Designing a minibinder against acyl carrier protein

The target is acyl carrier protein from Cohaesibacter.

Target sequence: MTELNDISLEALIRWMKLHLATVLGEPVEQIATDACLSDFDLDSIDAVTMAFEMEERFGIPVNPETFMEGDLQIGQIAATISQG

Starting binder sequence: SSSDEDEFEETLEEIYEEHAEEAEEIIDEAKNPRVKRLLEFFFEVLYRFYERVKERPPLRELYDDEDDYLEYVERIFRKFIKYSRRLVAEDESD

In silico complex, binder last:
């Protein structure tokens, strides 16, 4: 049974927005699901550390390479991660 | 005479050197050239993270003291190592 897979897309998106809000020092409501990570001027260090923290938080494999594709939106990244 | 900043940098350097040495060993173990290049890229990211921590970025201000910040930094280094080992293991598995 894969309960974690059923709810992880929305949880992943919410976590990513909260994490970015904290890193950037901005209100979470200013971070849209269709925003690209490149919109926030994040570098490869930020992308890699975010992926590592996400993997630890959710206990699922998170590939840092996914966060380095600057054209992907937050929602697209979360969808990729939720599919494994 | 050393200051609190000198002690922070010395401890940070020791932590970095231990993990960097392990990262280089993992790169040497990798047999797939694509995996080696990816590991070398992430090793560069590890080094840049170390340099950023030396500059004491704004994230440092979120921690009550430097020891708590160094604990976070070492945890990130360990995750680099964990990820690096996973890449090699996945390449060598069936």
């Amino acid at each position: 049974m894969t309960e974690l897979n059923d709810i992880s897309l929305e949880a992943l998106i919410r976590w990513m927005k909260l994490h970015l809000a904290t890193v950037l020092g901005e209100p979470v409501e200013q971070i849209a699901t269709d925003a690209c990570l490149s919109d926030f001027d994040l570098d490869s260090i930020d992308a890699v550390t975010m992926a590592f923290e996400m993997e630890e938080r959710f206990g699922i494999p998170v590939n840092p390479e996914t966060f380095m594709e600057g054209d992907l939106q937050i929602g697209q990244i979360a969808a990729t991660i939720s599919q494994g | 005479s050393s200051s609190d900043e000198d002690e922070f940098e010395e401890t940070l350097e020791e932590i970095y050197e231990e993990h960097a040495e392990e990262a280089e060993e993992i790169i040497d173990e990798a047999k797939n050239p694509r995996v080696k290049r990816l590991l070398e890229f992430f090793f560069e990211v590890l080094y840049r993270f170390y340099e950023r921590v030396k500059e004491r970025p704004p994230l440092r201000e979120l921690y009550d003291d430097e020891d708590d910040y160094l604990e976070y930094v070492e945890r990130i280094f360990r995750k680099f190592i964990k990820y690096s080992r996973r890449l090699v293991a996945e390449d060598e598995s069936d």

All structures and binding outcomes here come from computation, and none has been measured.

1. L38K, F49V and F80S together make a far poorer predicted binder. In the starting design, Leu38 and Phe49 on binder helix 2 touch the target's Glu65 and its Ile45 and Thr49, respectively, while Phe80 on helix 4 covers target Val48 and Phe52. The variant has no reliable placement. Losing so much hydrophobic surface is a likely cause, though the substitutions cannot be judged separately.

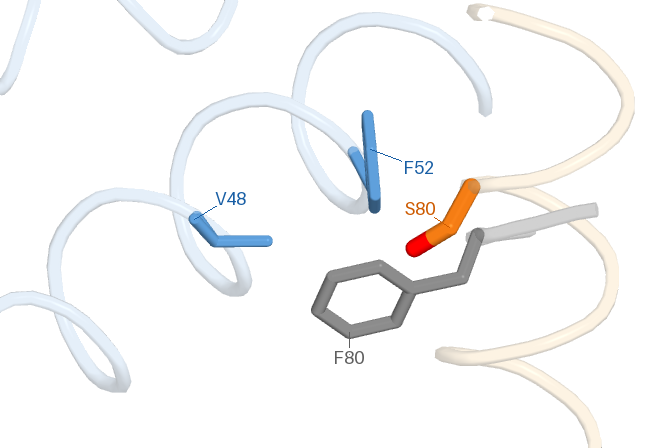
F80S beside target Val48 and Phe52, with the old side chain gray, the new one orange and target residues blue. The close-ups each come from a single predicted structure, whose polar contacts are dashed; the description keeps to bonds found in a majority of the models.

2. With R52H alone, predicted affinity falls sharply. Binder Arg52, on helix 2, forms salt bridges with target Asp43 and Asp46 and leans on target Ile45. Histidine is shorter and mostly neutral, so it probably cannot serve this acidic patch, and the complex becomes uncertain.

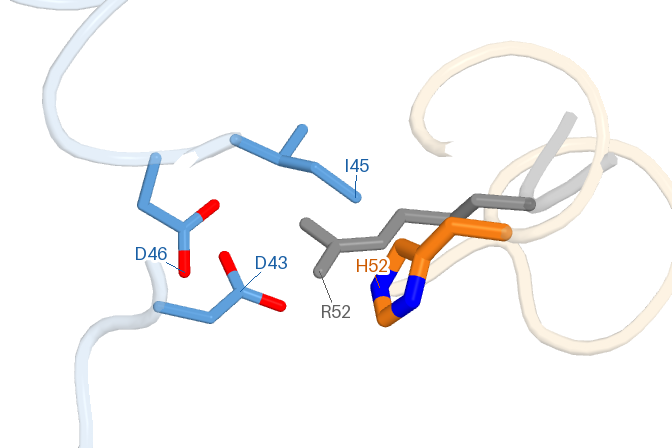
R52H with target Asp43, Ile45 and Asp46.

3. K79S comes out ahead in the prediction. Lys79, on binder helix 4, lies against target Phe52 and makes a salt bridge with Glu56. Serine gives up that bridge but touches both residues and hydrogen bonds to the Phe52 backbone. Binder Leu46, Tyr72 and Arg75 gain contacts with target Phe52, Glu53 and Glu56, respectively, while binder Phe42 loses Met68, Phe80 loses Val48 and Tyr83 loses its hydrogen bond to Asn63. The small side chain may let the helix settle differently. This variant becomes the current lead.

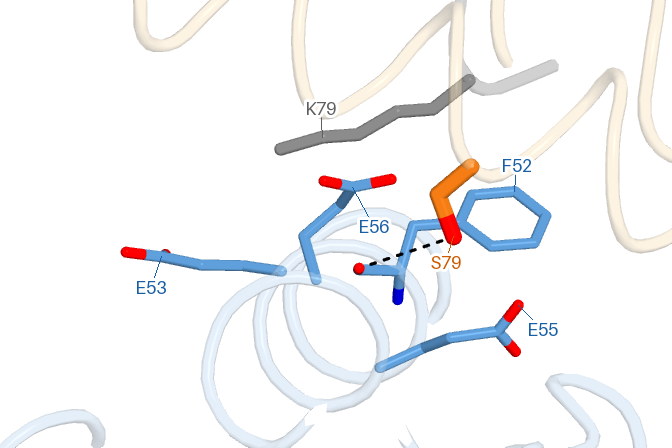
K79S with target Phe52, Glu53, Glu55 and Glu56.

4. Combining L46N, R52A and K82W puts the design far behind the current lead in the prediction, with no dependable binding mode. Binder Leu46 had touched target Phe52, Arg52 had paired with Asp43 and Asp46, and Lys82 with Glu56. Given trial 2, losing Arg52 could be enough, but the other substitutions may contribute.

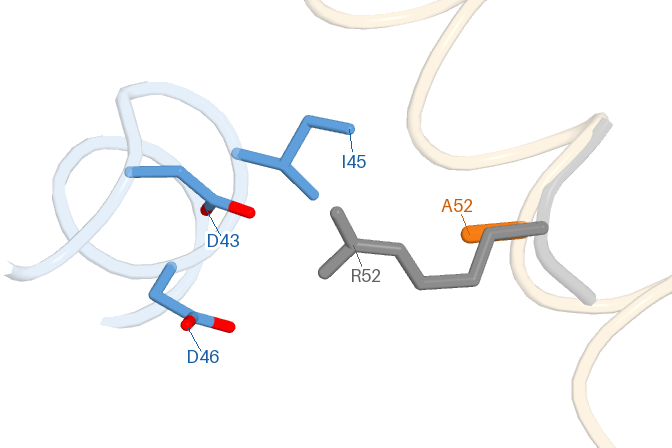
R52A near target Asp43, Ile45 and Asp46, with the variant laid onto the earlier design's pose.

5. Y83F leaves predicted affinity about the same. On binder helix 4, either ring rests against target Phe52 and Pro64. The hydroxyl seems dispensable, which fits its hydrogen bond having already gone in trial 3. The current lead keeps tyrosine.

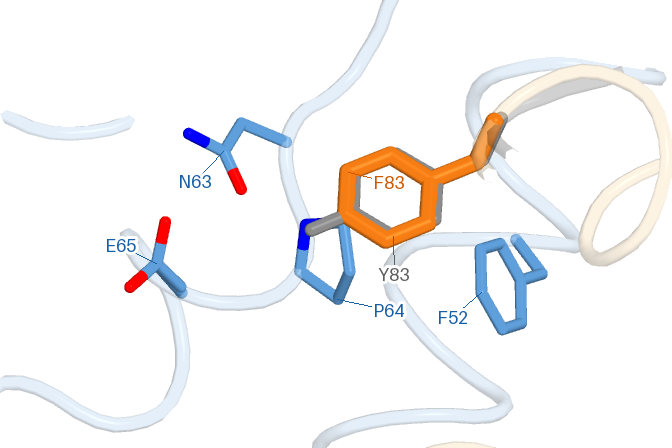
Y83F with target Phe52, Asn63, Pro64 and Glu65.

6. Predicted affinity decreases with V45I, R48K and Y83M. On helix 2, the binder's new Ile45 adds target Ser44 to valine's contacts with target Ile45 and Val48, and Lys48 touches target Ile45 as arginine did. Met83 still reaches Phe52 and Pro64. The contacts do not explain the decline, although a flexible methionine may fit less snugly than a ring.

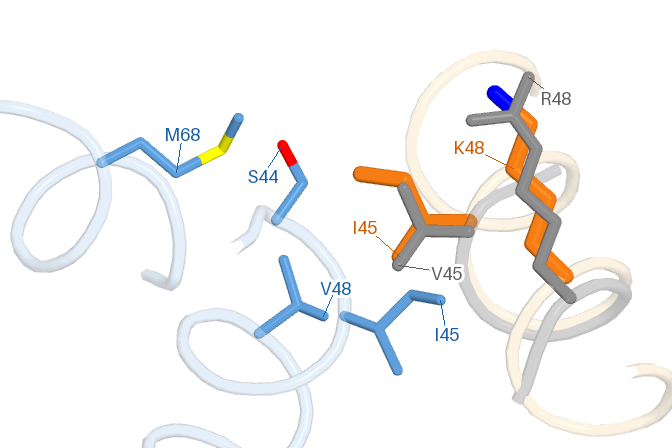
V45I and R48K with target Ser44, Ile45, Val48 and Met68.

7. The combination of V45I, R78M and R86K is a poorer predicted binder. Binder Ile45 again picks up target Ser44. On helix 4, however, Met78 drops arginine's salt bridge to target Glu56, and Lys86 only grazes Glu55, where arginine formed a salt bridge and also touched Pro61. Binder Leu38 loses Glu65 too. Weaker pairing with the target's glutamates is a plausible, but unisolated, cause.

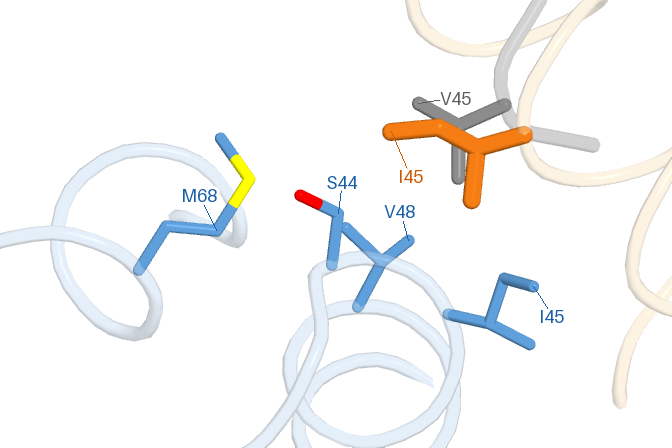
V45I with target Ser44, Ile45, Val48 and Met68.

8. F41M, F42W and V45L, all on binder helix 2, come out behind in the prediction. Met41 loses phenylalanine's contact with target Met68. Trp42 reaches that residue while keeping Val48, Pro64 and Glu65, and Leu45 trades target Ile45 for Ser44 while staying on Val48. The new shapes may suit this largely nonpolar surface less well, even though it stays mostly covered.

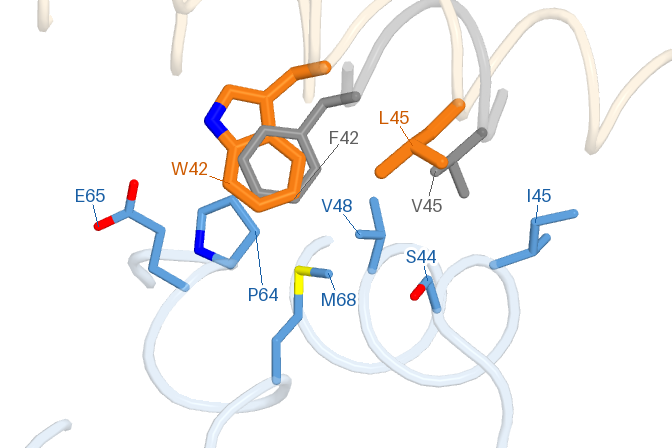
F42W and V45L with target Ser44, Ile45, Val48, Pro64, Glu65 and Met68.

9. F41M, R52K and F80L bring a large decrease in predicted affinity. Binder Met41 and Leu80 keep their predecessors' contacts with target Met68 and Phe52. Lys52 holds Asp46 and target Ile45 but lets go of Asp43, perhaps because an amine cannot span the aspartates as arginine's broad guanidinium does. Binder Leu46, Ile76 and Arg78 also lose Phe52, Glu53 and Glu56, respectively, so the damage is hard to assign.

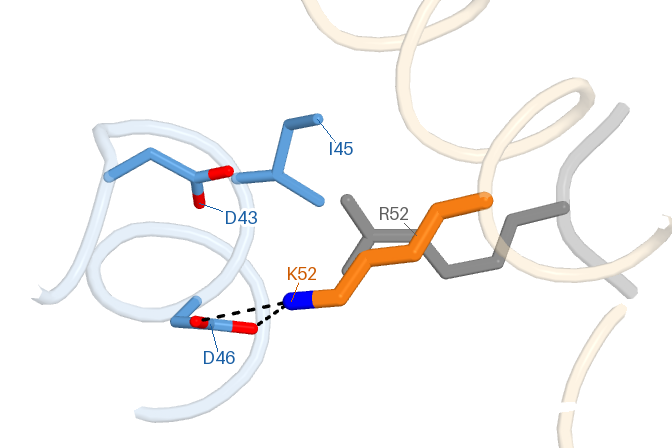
R52K with target Asp43, Ile45 and Asp46.

10. With R75E, I76K and R78E on helix 4, the design is a much poorer predicted binder. Both arginines had engaged target Glu56. Now binder Glu75 puts a like charge beside it and Glu78 makes no lasting contact. Lys76 pairs with Glu56 and still touches Glu53, but abandons isoleucine's contacts with target Thr49 and Phe52. Binder Ser79 loses its backbone hydrogen bond as well. Repulsion and lost packing probably outweigh the new salt bridge.

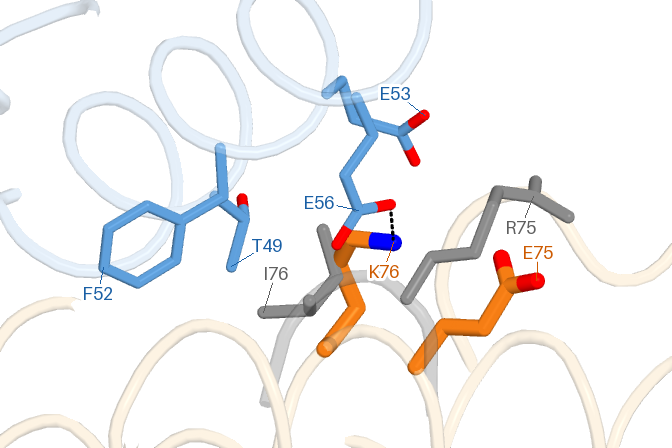
I76K and R75E with target Thr49, Phe52, Glu53 and Glu56.

11. Predicted affinity falls steeply with F42M, R78Y and R86K. Binder Phe42 had sat among target Val48, Pro64 and Glu65, while the arginines paired with Glu56 and Glu55. No convincing complex emerges, possibly because ring packing and charge pairing are disturbed at once.

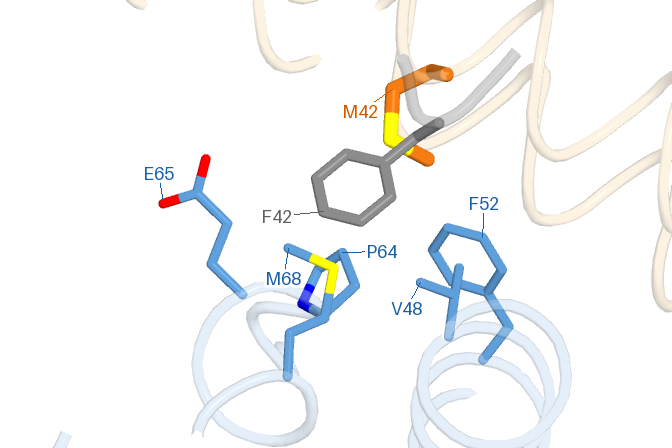
F42M with target Val48, Phe52, Pro64, Glu65 and Met68.

12. Y83N by itself comes out far behind in the prediction, and the binder's position becomes uncertain. A small polar amide is a poor replacement for a ring against target Phe52 and Pro64. Since phenylalanine is tolerated here, the position appears to need the ring's nonpolar bulk.

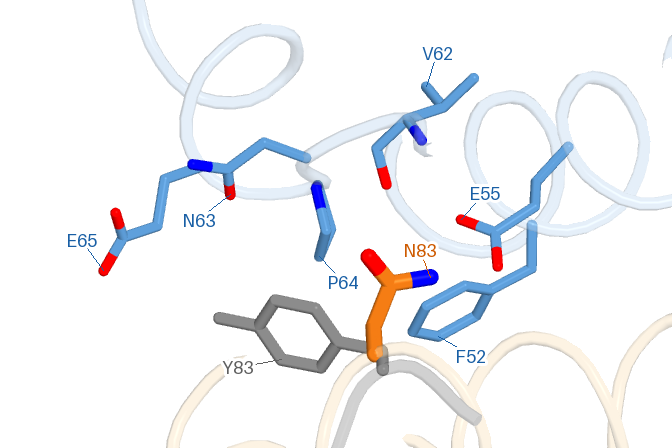
Y83N near target Phe52, Glu55, Val62, Asn63, Pro64 and Glu65, with the variant laid onto the earlier design's pose.

13. R60L, S79V and R86K yield a far poorer predicted binder with no well-defined docking. Arg60, on binder helix 3, had no stable target contact. Valine cannot make Ser79's side-chain hydrogen bond to the target Phe52 backbone, and its branching may crowd the site. Arg86, the partner of target Glu55, is replaced too, so valine cannot take the blame alone.

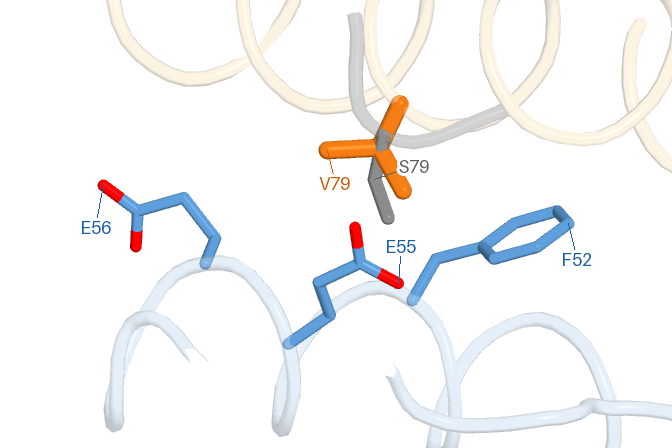
S79V with target Phe52, Glu55 and Glu56.

14. On its own, F49V causes a large fall in predicted affinity. Binder Val49 still touches target Ile45 and Thr49, and binder Tyr72 even gains a hydrogen bond to Glu53. The contact partners therefore don't account for the result. Most likely valine fills much less space than the ring, and this may also have contributed in trial 1.

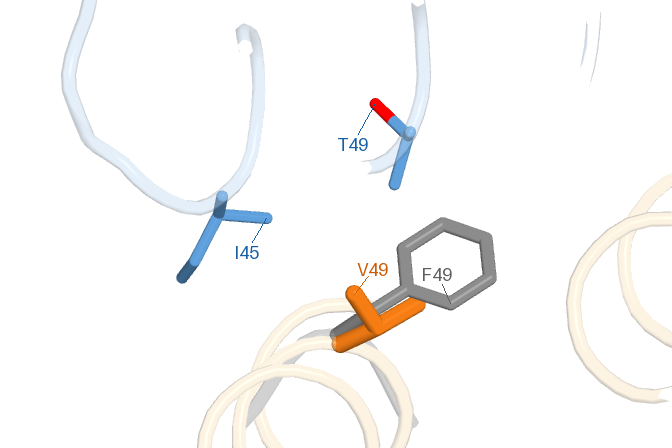
F49V with target Ile45 and Thr49.

15. F41L, Y83W and R86L leave the design far behind in the prediction, without a trustworthy bound arrangement. Binder Phe41 had touched target Met68, Tyr83 had covered Phe52 and Pro64, and Arg86 had engaged Glu55 and Pro61. Leucine cannot form that salt bridge, and tryptophan may be too large, but neither is tested alone.

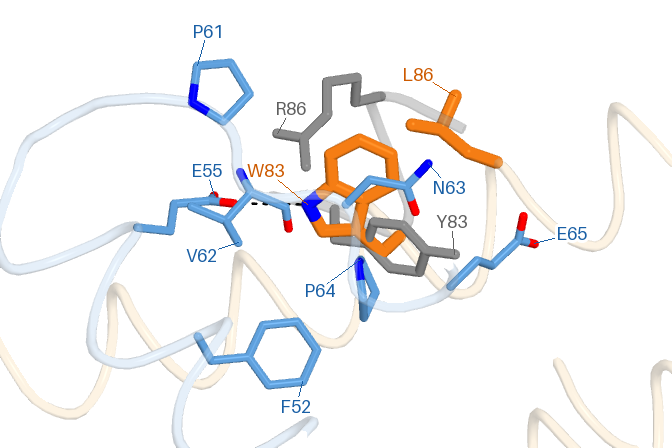
Y83W and R86L with target Phe52, Glu55, Pro61, Val62, Asn63, Pro64 and Glu65.

16. Predicted affinity decreases with L46F. Binder Leu46 touches target Phe52, whereas the larger ring finds no consistent partner. Binder Ser79 also loses Glu56, though Tyr72 gains a hydrogen bond to Glu53. The ring may fit awkwardly on helix 2 and shift its neighbors.

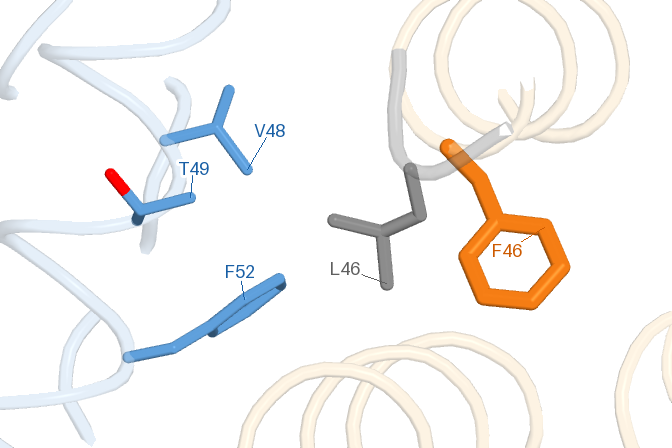
L46F with target Val48, Thr49 and Phe52.

17. D6E, A23L and V45I give a better predicted binder. Positions 6 and 23, on binder helix 1, make no sustained target contact before or after. Binder Ile45 keeps target Ile45 and Val48 and adds Ser44 and Met68. Binder Phe42 regains Met68, Phe80 regains Val48 and Tyr72 hydrogen bonds to Glu53, while Leu46 loses Phe52, Ile76 loses Glu53 and Arg78 loses Glu56. Fuller hydrophobic packing is a reasonable explanation. Still, V45I also appears in trials 6 and 7, and the helix 1 changes could act indirectly. All three carry forward into the current lead.

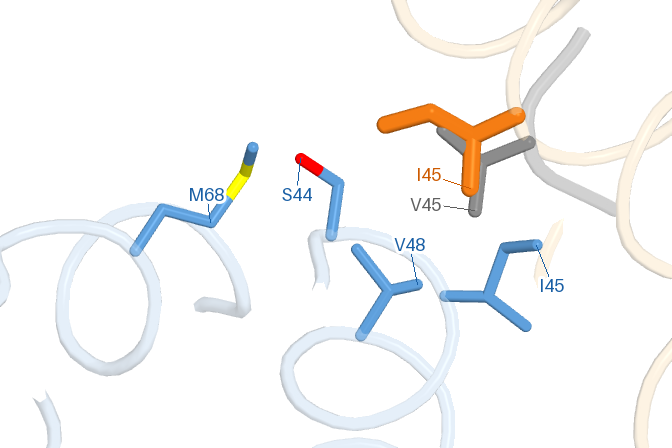
V45I with target Ser44, Ile45, Val48 and Met68.

18. With E13R, L59A and Y72H, predicted affinity falls a long way. Binder positions 13 and 59 stay out of regular contact with the target. His72, on helix 4, touches target Glu53 but lacks tyrosine's hydrogen bond. Binder Arg75 gains a salt bridge to Glu56 and Ile76 moves from Phe52 to Glu53, while binder Phe42 loses Glu65 and binder Ile45 loses Ser44. The missing hydrogen bond may matter, as may changes within the binder's own fold.

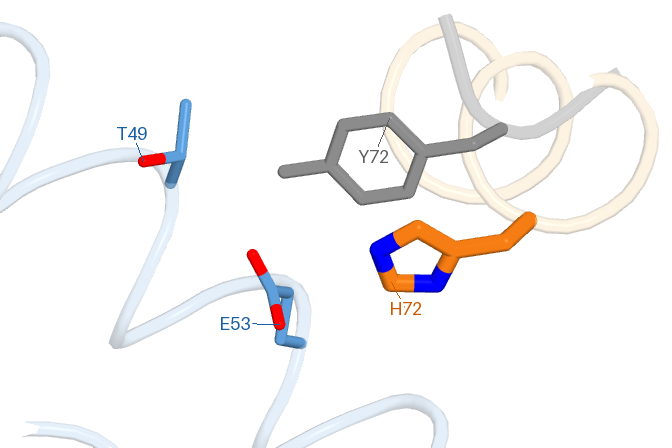
Y72H with target Thr49 and Glu53.

The best design overall is the one from trial 17, carrying D6E, A23L, V45I and K79S. It is a far better predicted binder than the start, and its interface is modelled with confidence.

Final binder sequence: SSSDEEEFEETLEEIYEEHAEELEEIIDEAKNPRVKRLLEFFFEILYRFYERVKERPPLRELYDDEDDYLEYVERIFRSFIKYSRRLVAEDESD

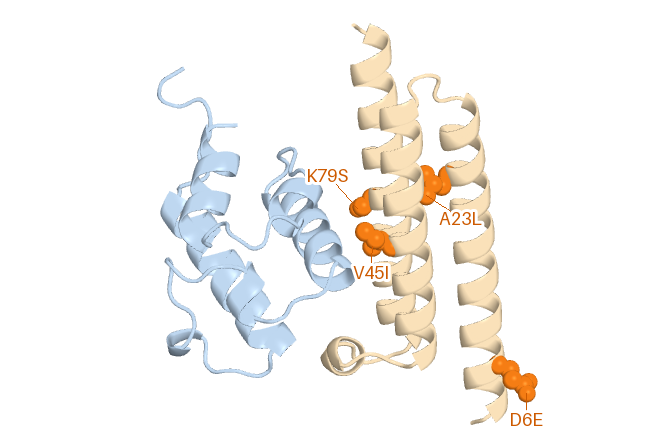
The whole final complex, with the target pale blue, the binder pale orange and side chains that differ from the start as orange spheres.

The predictions favor a binder whose helices 2 and 4 cover the target's Ile45, Val48, Thr49, Phe52, Pro64 and Met68 with well-fitted hydrophobic side chains. The clearest preferences are phenylalanine at binder position 49 and tyrosine or phenylalanine at 83. Binder Phe41, Phe42, Ile45, Ile76 and Phe80 complete that surface, though their support comes only from combined substitutions.

Around this core, the predictions favor binder Arg52 facing target Asp43 and Asp46, and a small serine at 79 in place of lysine, beside target Phe52. Binder Lys82 and Arg86 pair with target Glu55 and Tyr72 hydrogen bonds to Glu53, so these look worth keeping, with less direct evidence. The changes to avoid are shrinking the rings at binder positions 49 and 83, replacing Arg52, putting phenylalanine at 46 and, probably, placing acidic side chains near target Glu56.